Engineer: The target is xanthine phosphoribosyltransferase from Pseudomonadota: MHELDQRIRAEAVYLGDGIVKLDSFLNHRIDTLLMTQIGVELARLLIAAGASSVSTVLTAETSGIAPALTTAQALGVPMVFARKKRPATLAAECYQSSARSHTKGEIATLYVSTEFLSRDDRVVIVDDFLGTGETAEALLDLVEQSSATLCGIGYVIEKVYEHGRDHMRKIDAPIVSLARIDIDNEQVVLR

The starting binder is a nanobody, numbered sequentially along its chain: QVQLVESGGGLVQPGGSLRLSCAASGFRLRSYLTSWVRQAPGEGFEWVSSIFWNGIISDGDSAKGRFTTSRDDAKNTLYLQMSNLQPEDTGVYYCATLLRNENGRSEFSWGQGTQVTVSS

Computed backbone of the complex, before any changes:
Amino acid sequence: MHELDQRIRAEAVYLGDGIVKLDSFLNHRIDTLLMTQIGVELARLLIAAGASSVSTVLTAETSGIAPALTTAQALGVPMVFARKKRPATLAAECYQSSARSHTKGEIATLYVSTEFLSRDDRVVIVDDFLGTGETAEALLDLVEQSSATLCGIGYVIEKVYEHGRDHMRKIDAPIVSLARIDIDNEQVVLR
Amino acid sequence: QVQLVESGGGLVQPGGSLRLSCAASGFRLRSYLTSWVRQAPGEGFEWVSSIFWNGIISDGDSAKGRFTTSRDDAKNTLYLQMSNLQPEDTGVYYCATLLRNENGRSEFSWGQGTQVTVSS
């Protein structure tokens, strides 16, 4: 996606230790026109890669919500976001993920009400970053518990240097990314 | 009843122009993703362009610089203005809308297509 690549080149800040800051348009202040284009392009890329008959988009709070919303809108389906804590408003049973963190052994715990994810769903997962793959594994665990069908996974940005694709379990669905970034001489580069 | 009807195809010489139309009924085009897709003889389907509910257009490589997609919301009609047509543009052109079915799944609904033939 040309517009996203140009914005990354102009505004990405490398903070060291694999941390890339895109707060000016993606993660803190959202460029709404660019975010709409991101959702359109993710939807197109997922369809072209074989995602079909999609019923819902799944993500995790918080930073994944914006690109998941615009992608779901482009696909014409609702979105569901997993919560990081069991909120009091979840009135019924929840699926609960138990994926391990690569960084400290902390478990990335995510919750989705069983009301909104079931075996009849055909799910696309969307998130802003593919890093080490821990959030991806947690969301995949929720899909597995619900017996829903996974149709694809879409990312705005893939951090190639964190090897998330290699850390994730094998899946029979496409994994697509709008931009792939690496670090060279302590600077963000596009691959 | 959902229906898509393509028209405006025909025989044209290389370098020529055509305007294709896709008339929709039973739903509003401005609420959905609709695509132009083509199939050359003996080939698979090729995505030409898409237009989204908000009017954002995404063009395939074959469309860039030669084809213009537009939508008339009042007429509920999608257009493909094709210019500088070449023999490799020959094929059946379809419009397809991504609609949510009764099971909550997004499925493409297709028109019957219109033939475009580019030859001397």

Every structure and effect here comes from comparing computed predictions of the interface, not from measurement.

Take Ser58→Ala + Leu98→Met + Arg100→Leu. The binder's Ser58 hydrogen-bonds to target Arg44, while its Leu98 and Arg100 rest on target Leu75 and Pro78, respectively. Would skipping this mutant mean missing a better predicted binder?

Analyst: No, predicted binding falls sharply. The mutant has no reliable placement on the target, and the three mutations can't be judged separately.

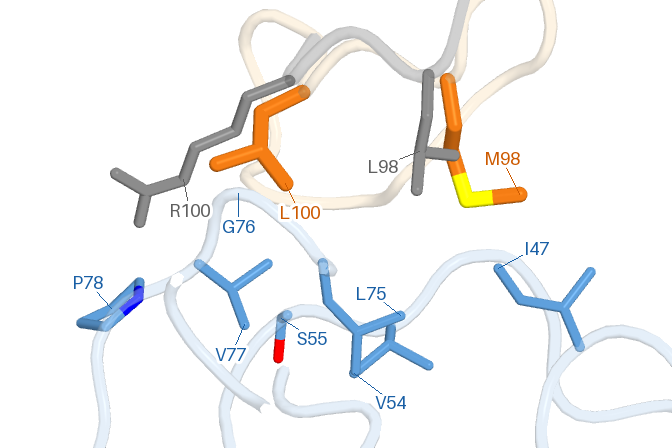
Leu98→Met and Arg100→Leu laid onto the baseline's pose, with old side chains gray, new ones orange, and target residues including Leu75 and Pro78 blue. In every panel, a dashed line is a polar contact in that particular model; the text goes by what most predictions agree on, which may be fewer bonds.

Engineer: The binder's Ser106 pairs its backbone with those of target Ser53 and Val54, and also hydrogen-bonds to the target's Leu75 backbone. With Ser58→Gly + Arg100→Val + Ser106→Arg, does the modelled hold change?

Analyst: Yes, the modelled hold is far weaker, with no clear docking. Arginine may be too bulky where the backbones meet, though the other mutations could matter as much.

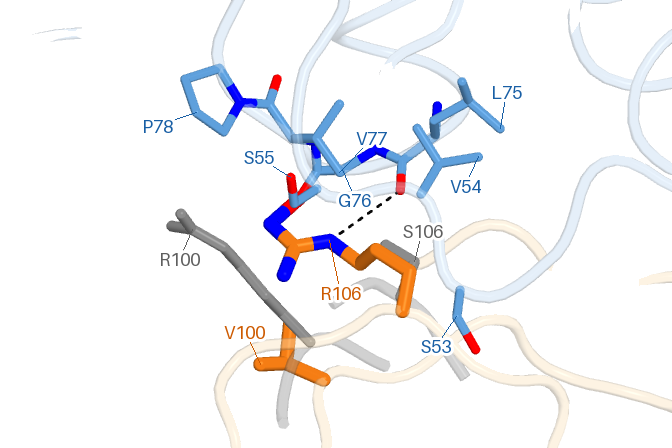
Ser106→Arg and Arg100→Val near target Ser53, Val54, Leu75 and Pro78.

Engineer: In the binder, Trp53 touches target Gln73 and Ala74, and Ile56 touches target Gln37 and Val40. Its Arg105 lies against target Ser53 and Arg122 and hydrogen-bonds to the target's Asp120 backbone. Is Trp53→Ser + Ile56→Tyr + Arg105→Asp predicted to be a weaker or stronger partner?

Analyst: Much weaker in the prediction, and its position is uncertain. Aspartate would relieve the repulsion between the two arginines, but any benefit is apparently outweighed, perhaps by lost packing and hydrogen bonding.

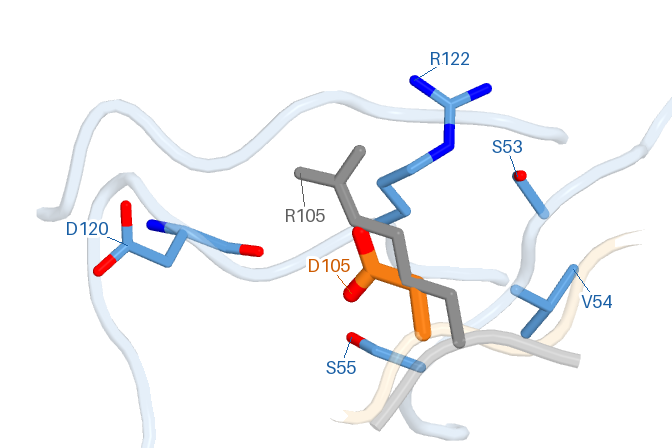
Arg105→Asp near target Ser53, Asp120 and Arg122.

Engineer: Quick check on Phe52→Leu + Leu98→Tyr + Phe108→Trp. The binder's Phe52 covers target Val40 and Ala74, its Leu98 meets target Leu75, and its Phe108 meets target Ile47. Gain, loss, or wash?

Analyst: A large predicted loss, with no dependable complex. Two side chains grow and one shrinks, which may spoil the fit to this nonpolar surface.

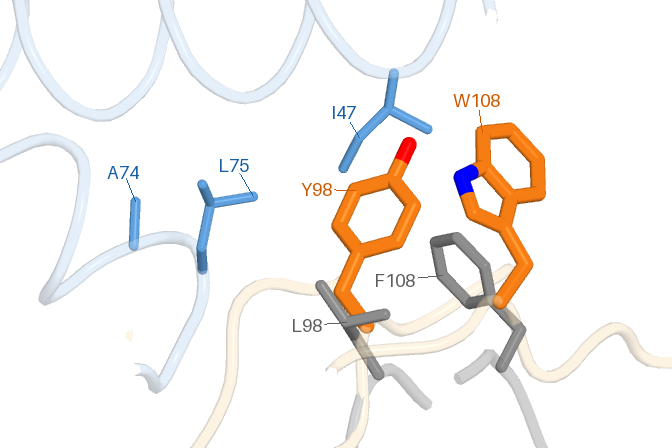
Leu98→Tyr and Phe108→Trp near target Ile47, Ala74 and Leu75.

Engineer: Ser58→Gly + Arg105→Pro + Glu107→Arg brings in binder Glu107, which touches and hydrogen-bonds to target Ser53. If I leave it off the panel, do I miss a predicted improvement?

Analyst: No, expected binding drops steeply and no convincing arrangement emerges. Proline restricts the backbone and arginine reverses a charge, so either might disturb the CDR3 loop, while glycine removes the hydroxyl that reaches target Arg44.

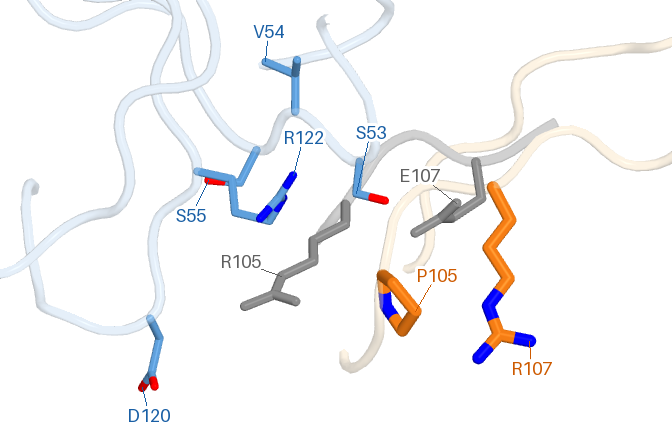
Arg105→Pro and Glu107→Arg laid onto the baseline's pose, near target Ser53, Asp120 and Arg122.

Engineer: Binder Gly104 grazes target Val54 and Ser55, between the loop's contacts at Arg100 and Ser106. If we swap in Arg100→Lys + Gly104→Gln + Ser106→Asp, is the predicted grip any different?

Analyst: Yes, it's predicted to be far poorer, without a trustworthy binding mode. The loop may need glycine's flexibility, or aspartate may sit badly beside the target's backbone carbonyls.

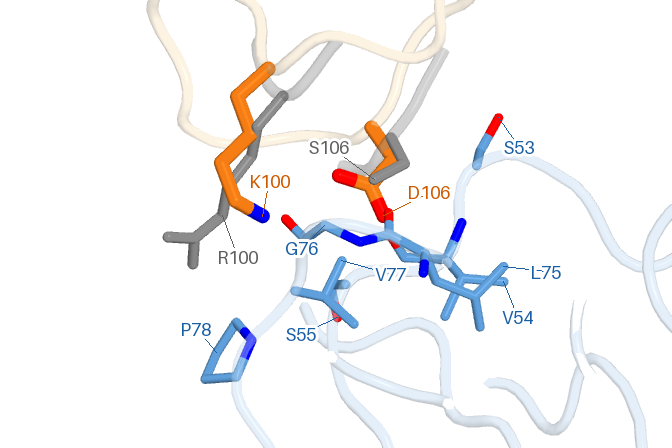
Ser106→Asp and Arg100→Lys laid onto the baseline's pose, near target Val54, Leu75 and Pro78.

Engineer: Consider Arg30→Ser + Ser106→Ala + Phe108→Leu. In the binder, Arg30 has no lasting contact, Ser106 makes those backbone bonds, and Phe108 leans on target Ile47. A weaker or stronger predicted partner?

Analyst: Stronger, by the prediction, and it becomes the baseline. Binder Ala106 keeps the backbone pairing but loses the bond to target Leu75, and binder Leu108 only brushes target Ile47. The binder's framework Trp47 now meets target Ile47 and Ala48, and its Ser50 meets target Arg44, while its Trp53 leaves target Gln73. Smaller CDR3 side chains may let the binder settle differently, though no single mutation can take the credit.

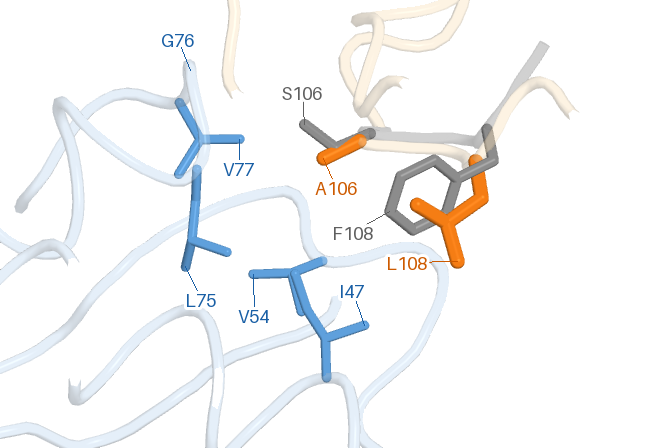
Ser106→Ala and Phe108→Leu near target Ile47, Val54 and Leu75.

Engineer: Glu107→Gly alone changes the binder residue that hydrogen-bonds to target Ser53. Gain, loss, or wash?

Analyst: A heavy predicted loss, leaving the docking unresolved. Glutamate probably secures the loop through that bond, although glycine's extra flexibility could also hurt.

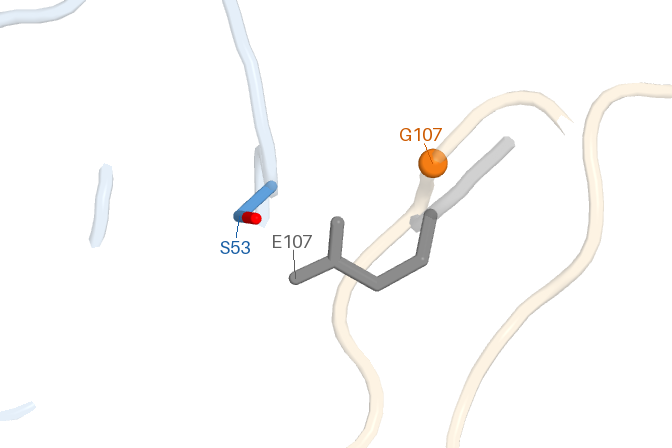
Glu107→Gly beside target Ser53.

Engineer: In Arg28→Thr + Leu99→Val + Ala106→Ser, only binder Ala106 starts with steady contacts, to the backbones of target Ser53 and Val54. Would dropping this mutant cost us a better predicted binder?

Analyst: No, predicted binding declines. Binder Ser106 regains the bond to target Leu75 but pairs only with target Val54. The binder's Leu33 and Trp53 pick up target Val40 and Gln73, while its Trp47 and Ser50 lose their recent contacts. This partial reversal suggests alanine supports the baseline's seating, though the accompanying mutations leave room for doubt.

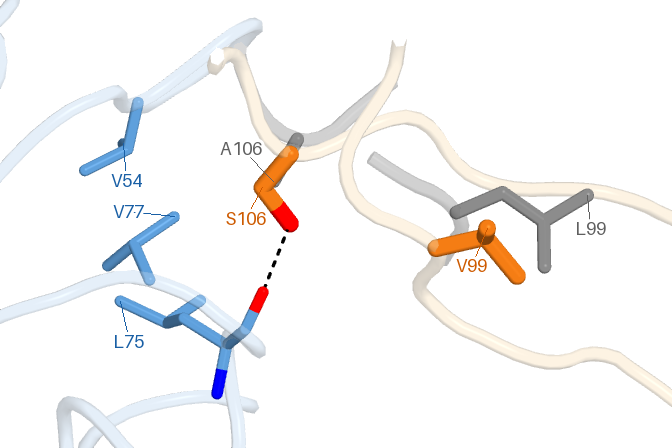
Ala106→Ser and Leu99→Val with target Val54, Leu75 and Val77.

Engineer: Binder Ile57, in CDR2, makes no consistent contact with the target. Does Ile57→Thr alter the modelled hold?

Analyst: Yes, it's predicted to hold better, so it joins the baseline. Threonine makes no steady contact either, but binder Ser58 now packs against target Arg44, and the backbone of binder Asp59 hydrogen-bonds to that arginine. The effect looks indirect, perhaps a small shift in the neighbouring backbone.

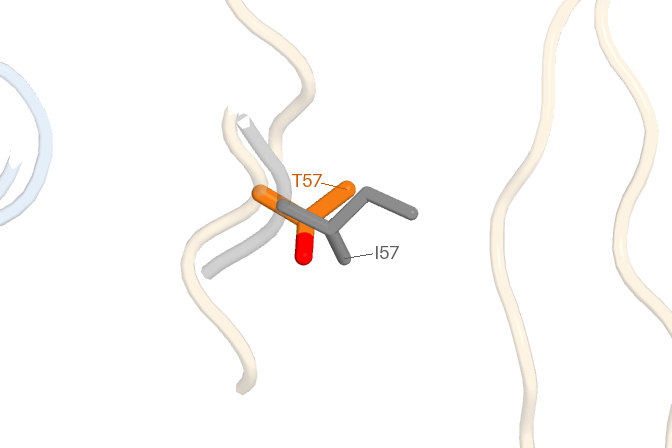
Ile57→Thr, with no target residue close enough to draw.

Engineer: Binder Phe52 now touches target Thr36, Val40, Gln73 and Ala74. Binder Ser58 sits against target Val40 and hydrogen-bonds to target Glu41 and Arg44. Is Phe52→Asn + Ser58→Gly + Arg105→Gln expected to be weaker or stronger?

Analyst: Far weaker, as modelled, with no well-defined complex. Plausibly, polar asparagine suits the nonpolar patch poorly, and losing the serine's hydrogen bonds adds to the cost. The glutamine's share is unknown.

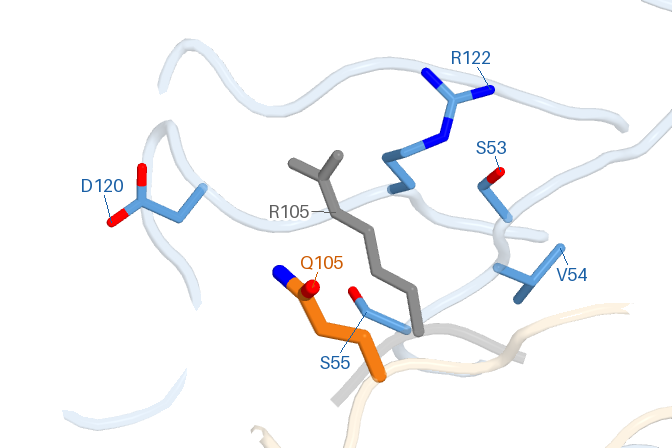
Arg105→Gln laid onto the baseline's pose, near target Ser53, Asp120 and Arg122.

Engineer: How about Phe52→Tyr + Ile56→Trp + Arg105→Leu? Binder Ile56 lies on target Thr36, Gln37 and Val40, sharing that helix with binder Phe52. Gain, loss, or wash?

Analyst: A large computed loss, and the binder can't be placed with confidence. Two enlarged side chains may crowd the helix, and leucine's side chain can't hydrogen-bond to target Asp120.

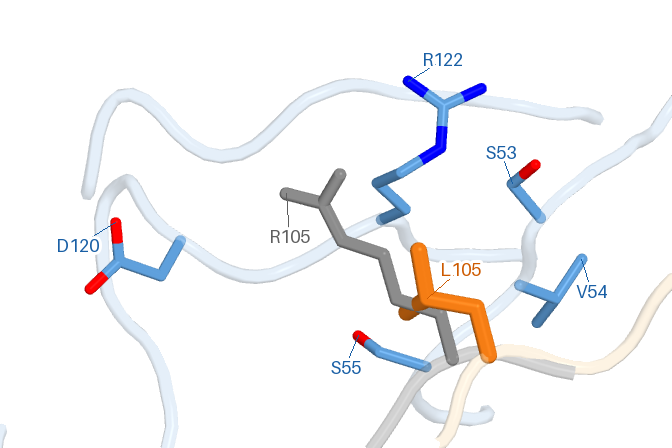
Arg105→Leu near target Ser53, Asp120 and Arg122.

Engineer: Ser58→Leu changes only the binder's serine that bonds to target Glu41 and Arg44. Would omitting it mean overlooking a better predicted binder?

Analyst: No, predicted binding is much worse, with no settled position. Leucine is larger and has no hydroxyl, so it probably fits poorly beside those two charged side chains.

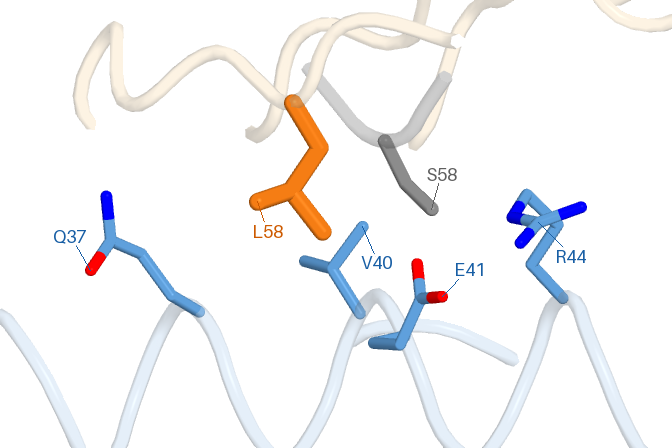
Ser58→Leu near target Val40, Glu41 and Arg44.

Engineer: Ile56→Val trims the binder side chain lying on target Thr36, Gln37 and Val40. Does the predicted hold differ?

Analyst: Not really, it's predicted to be about the same, so the baseline stays. Valine reaches the same three residues, suggesting that isoleucine's extra carbon adds little.

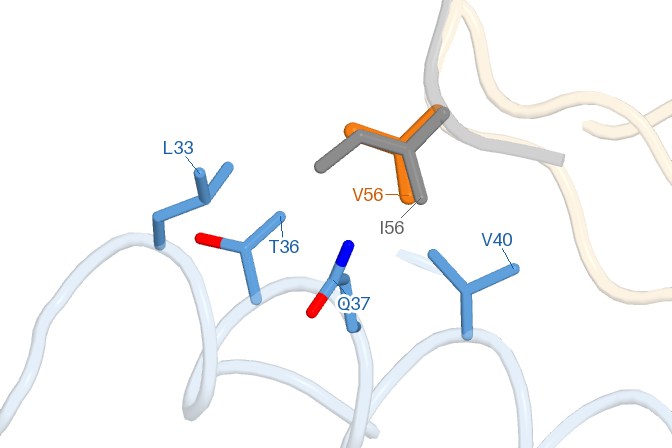
Ile56→Val near target Thr36, Gln37 and Val40.

Engineer: Binder Leu33, in CDR1, only skims target Val40, Ala43, Ile47 and Ala74, while binder Phe52 and Ile56 both cover target Thr36 and Val40. Is Leu33→Phe + Phe52→Ala + Ile56→Val a weaker or stronger predicted partner?

Analyst: Stronger, the prediction says, and all three mutations carry forward. Binder Phe33 nestles against target Ala43, Arg44, Ile47 and Ala74. The binder's Ala52 keeps only target Val40, and its Val56 keeps target Gln37 and Val40. Its Trp53 also gains target Gln73, and its Leu98 gains target Ile47.

Valine alone makes little difference, so the gain probably comes from one or both of the other mutations. Removing one ring may make room for a better-placed ring between the target's helices.

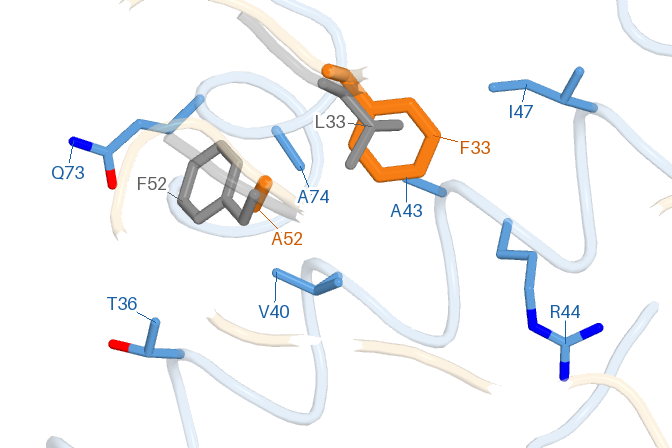
Leu33→Phe and Phe52→Ala near target Val40, Ala43, Arg44, Ile47 and Ala74.

Engineer: A check on Ser58→Tyr + Leu98→Phe + Arg105→Thr. Binder Leu98 now spans target Ile47 and Leu75, and the other two residues retain their hydrogen bonds. Gain, loss, or wash?

Analyst: A steep predicted loss, without a credible docking. The rings may be too large for these sites, and threonine is probably too short to reach target Asp120.

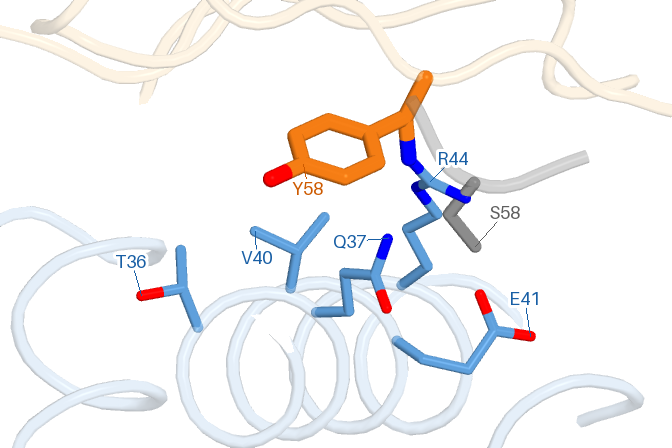
Ser58→Tyr near target Val40, Glu41 and Arg44.

Engineer: In this baseline, Arg100 just brushes target Ser55, Gly76 and Pro78, Ala106 pairs with the backbone of target Val54, and Glu107 bonds to target Ser53. Would passing over Arg100→His + Ala106→Met + Glu107→Tyr forfeit a predicted improvement?

Analyst: No, modelled binding is far worse and the placement is unreliable. Losing the glutamate could be enough, judging by Glu107→Gly, and methionine may also crowd the paired backbones.

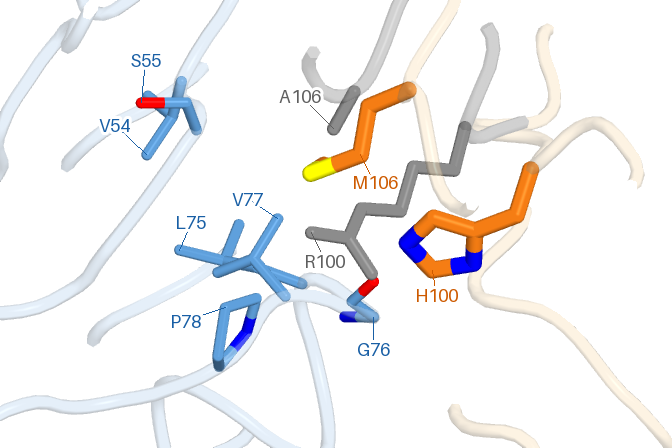
Ala106→Met and Arg100→His laid onto the baseline's pose, near target Val54, Leu75 and Pro78.

Engineer: Phe33→Tyr + Ser58→Gly + Asp59→Leu changes three binder residues that meet target Arg44, through a ring, a hydroxyl and the backbone, respectively. Is the hold expected to change?

Analyst: Yes, it's predicted to weaken, so the baseline stands. Binder Tyr33 hydrogen-bonds to the backbones of target Val40 and Arg44 and touches target Val40, Ala43 and Ala74, but no longer packs against target Ile47. The binder's Gly58 and Leu59 make only glancing contact. Its Val56 gains target Thr36, while its Ser50 and Ala52 lose target Arg44 and Val40. The new bonds apparently don't repay what is lost around that arginine, although the complex here survives without the serine.

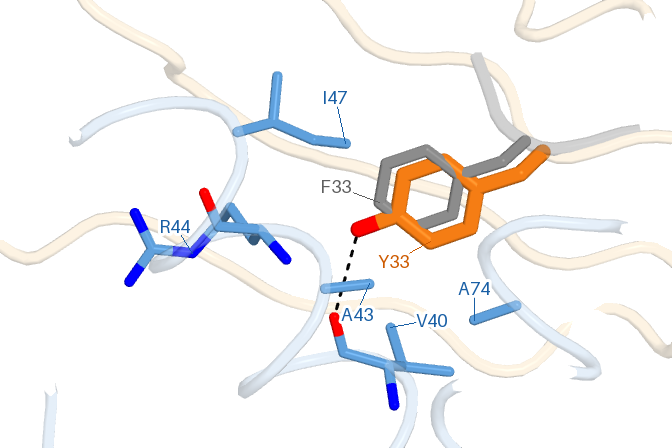
Phe33→Tyr near target Val40, Ala43, Arg44, Ile47 and Ala74.

Engineer: Which design comes out best overall?

Analyst: The one carrying Arg30→Ser + Leu33→Phe + Phe52→Ala + Ile56→Val + Ile57→Thr + Ser106→Ala + Phe108→Leu. Its interface is confidently modelled, and it's predicted to bind far better than the start.

Its sequence is: QVQLVESGGGLVQPGGSLRLSCAASGFRLSSYFTSWVRQAPGEGFEWVSSIAWNGVTSDGDSAKGRFTTSRDDAKNTLYLQMSNLQPEDTGVYYCATLLRNENGRAELSWGQGTQVTVSS

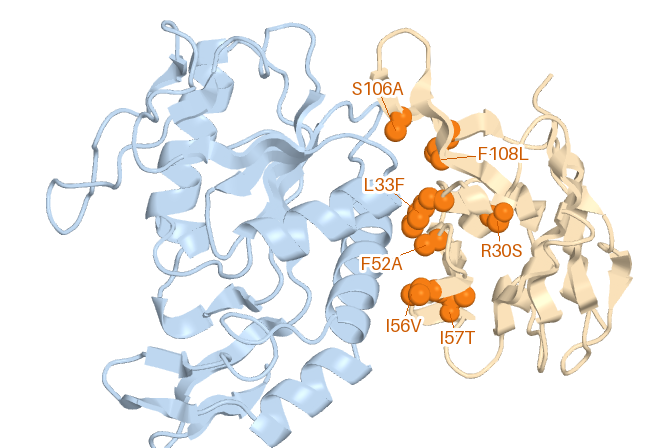
The whole final complex, with the target pale blue, the binder pale orange, and side chains that differ from the start as orange spheres.

Engineer: So what does this target want from a binder?

Analyst: The predictions favor well-fitted nonpolar side chains over the target's helices, around its Val40, Ile47, Ala74 and Leu75. The binder supplies Phe33 together with a small Ala52, supported by Trp47, Trp53 and Leu98. Valine and isoleucine serve about equally at its position 56.

Beside target Glu41 and Arg44, they favor the binder's small, hydrogen-bonding Ser58, along with its Ser50 and the backbone of its Asp59, helped indirectly by its Thr57. In CDR3, they favor a small Ala106 pairing with target Val54, and Glu107 bonding to target Ser53. Binder Arg105 seems worth keeping despite the nearby target Arg122, though it's only ever replaced alongside other mutations.

The clearest things to avoid are leucine at binder position 58 and glycine at 107, each a large predicted loss alone. With less certainty, since the mutations come in groups, the predictions also disfavor aromatic rings at binder positions 56 and 98, and bulky or charged side chains at 106.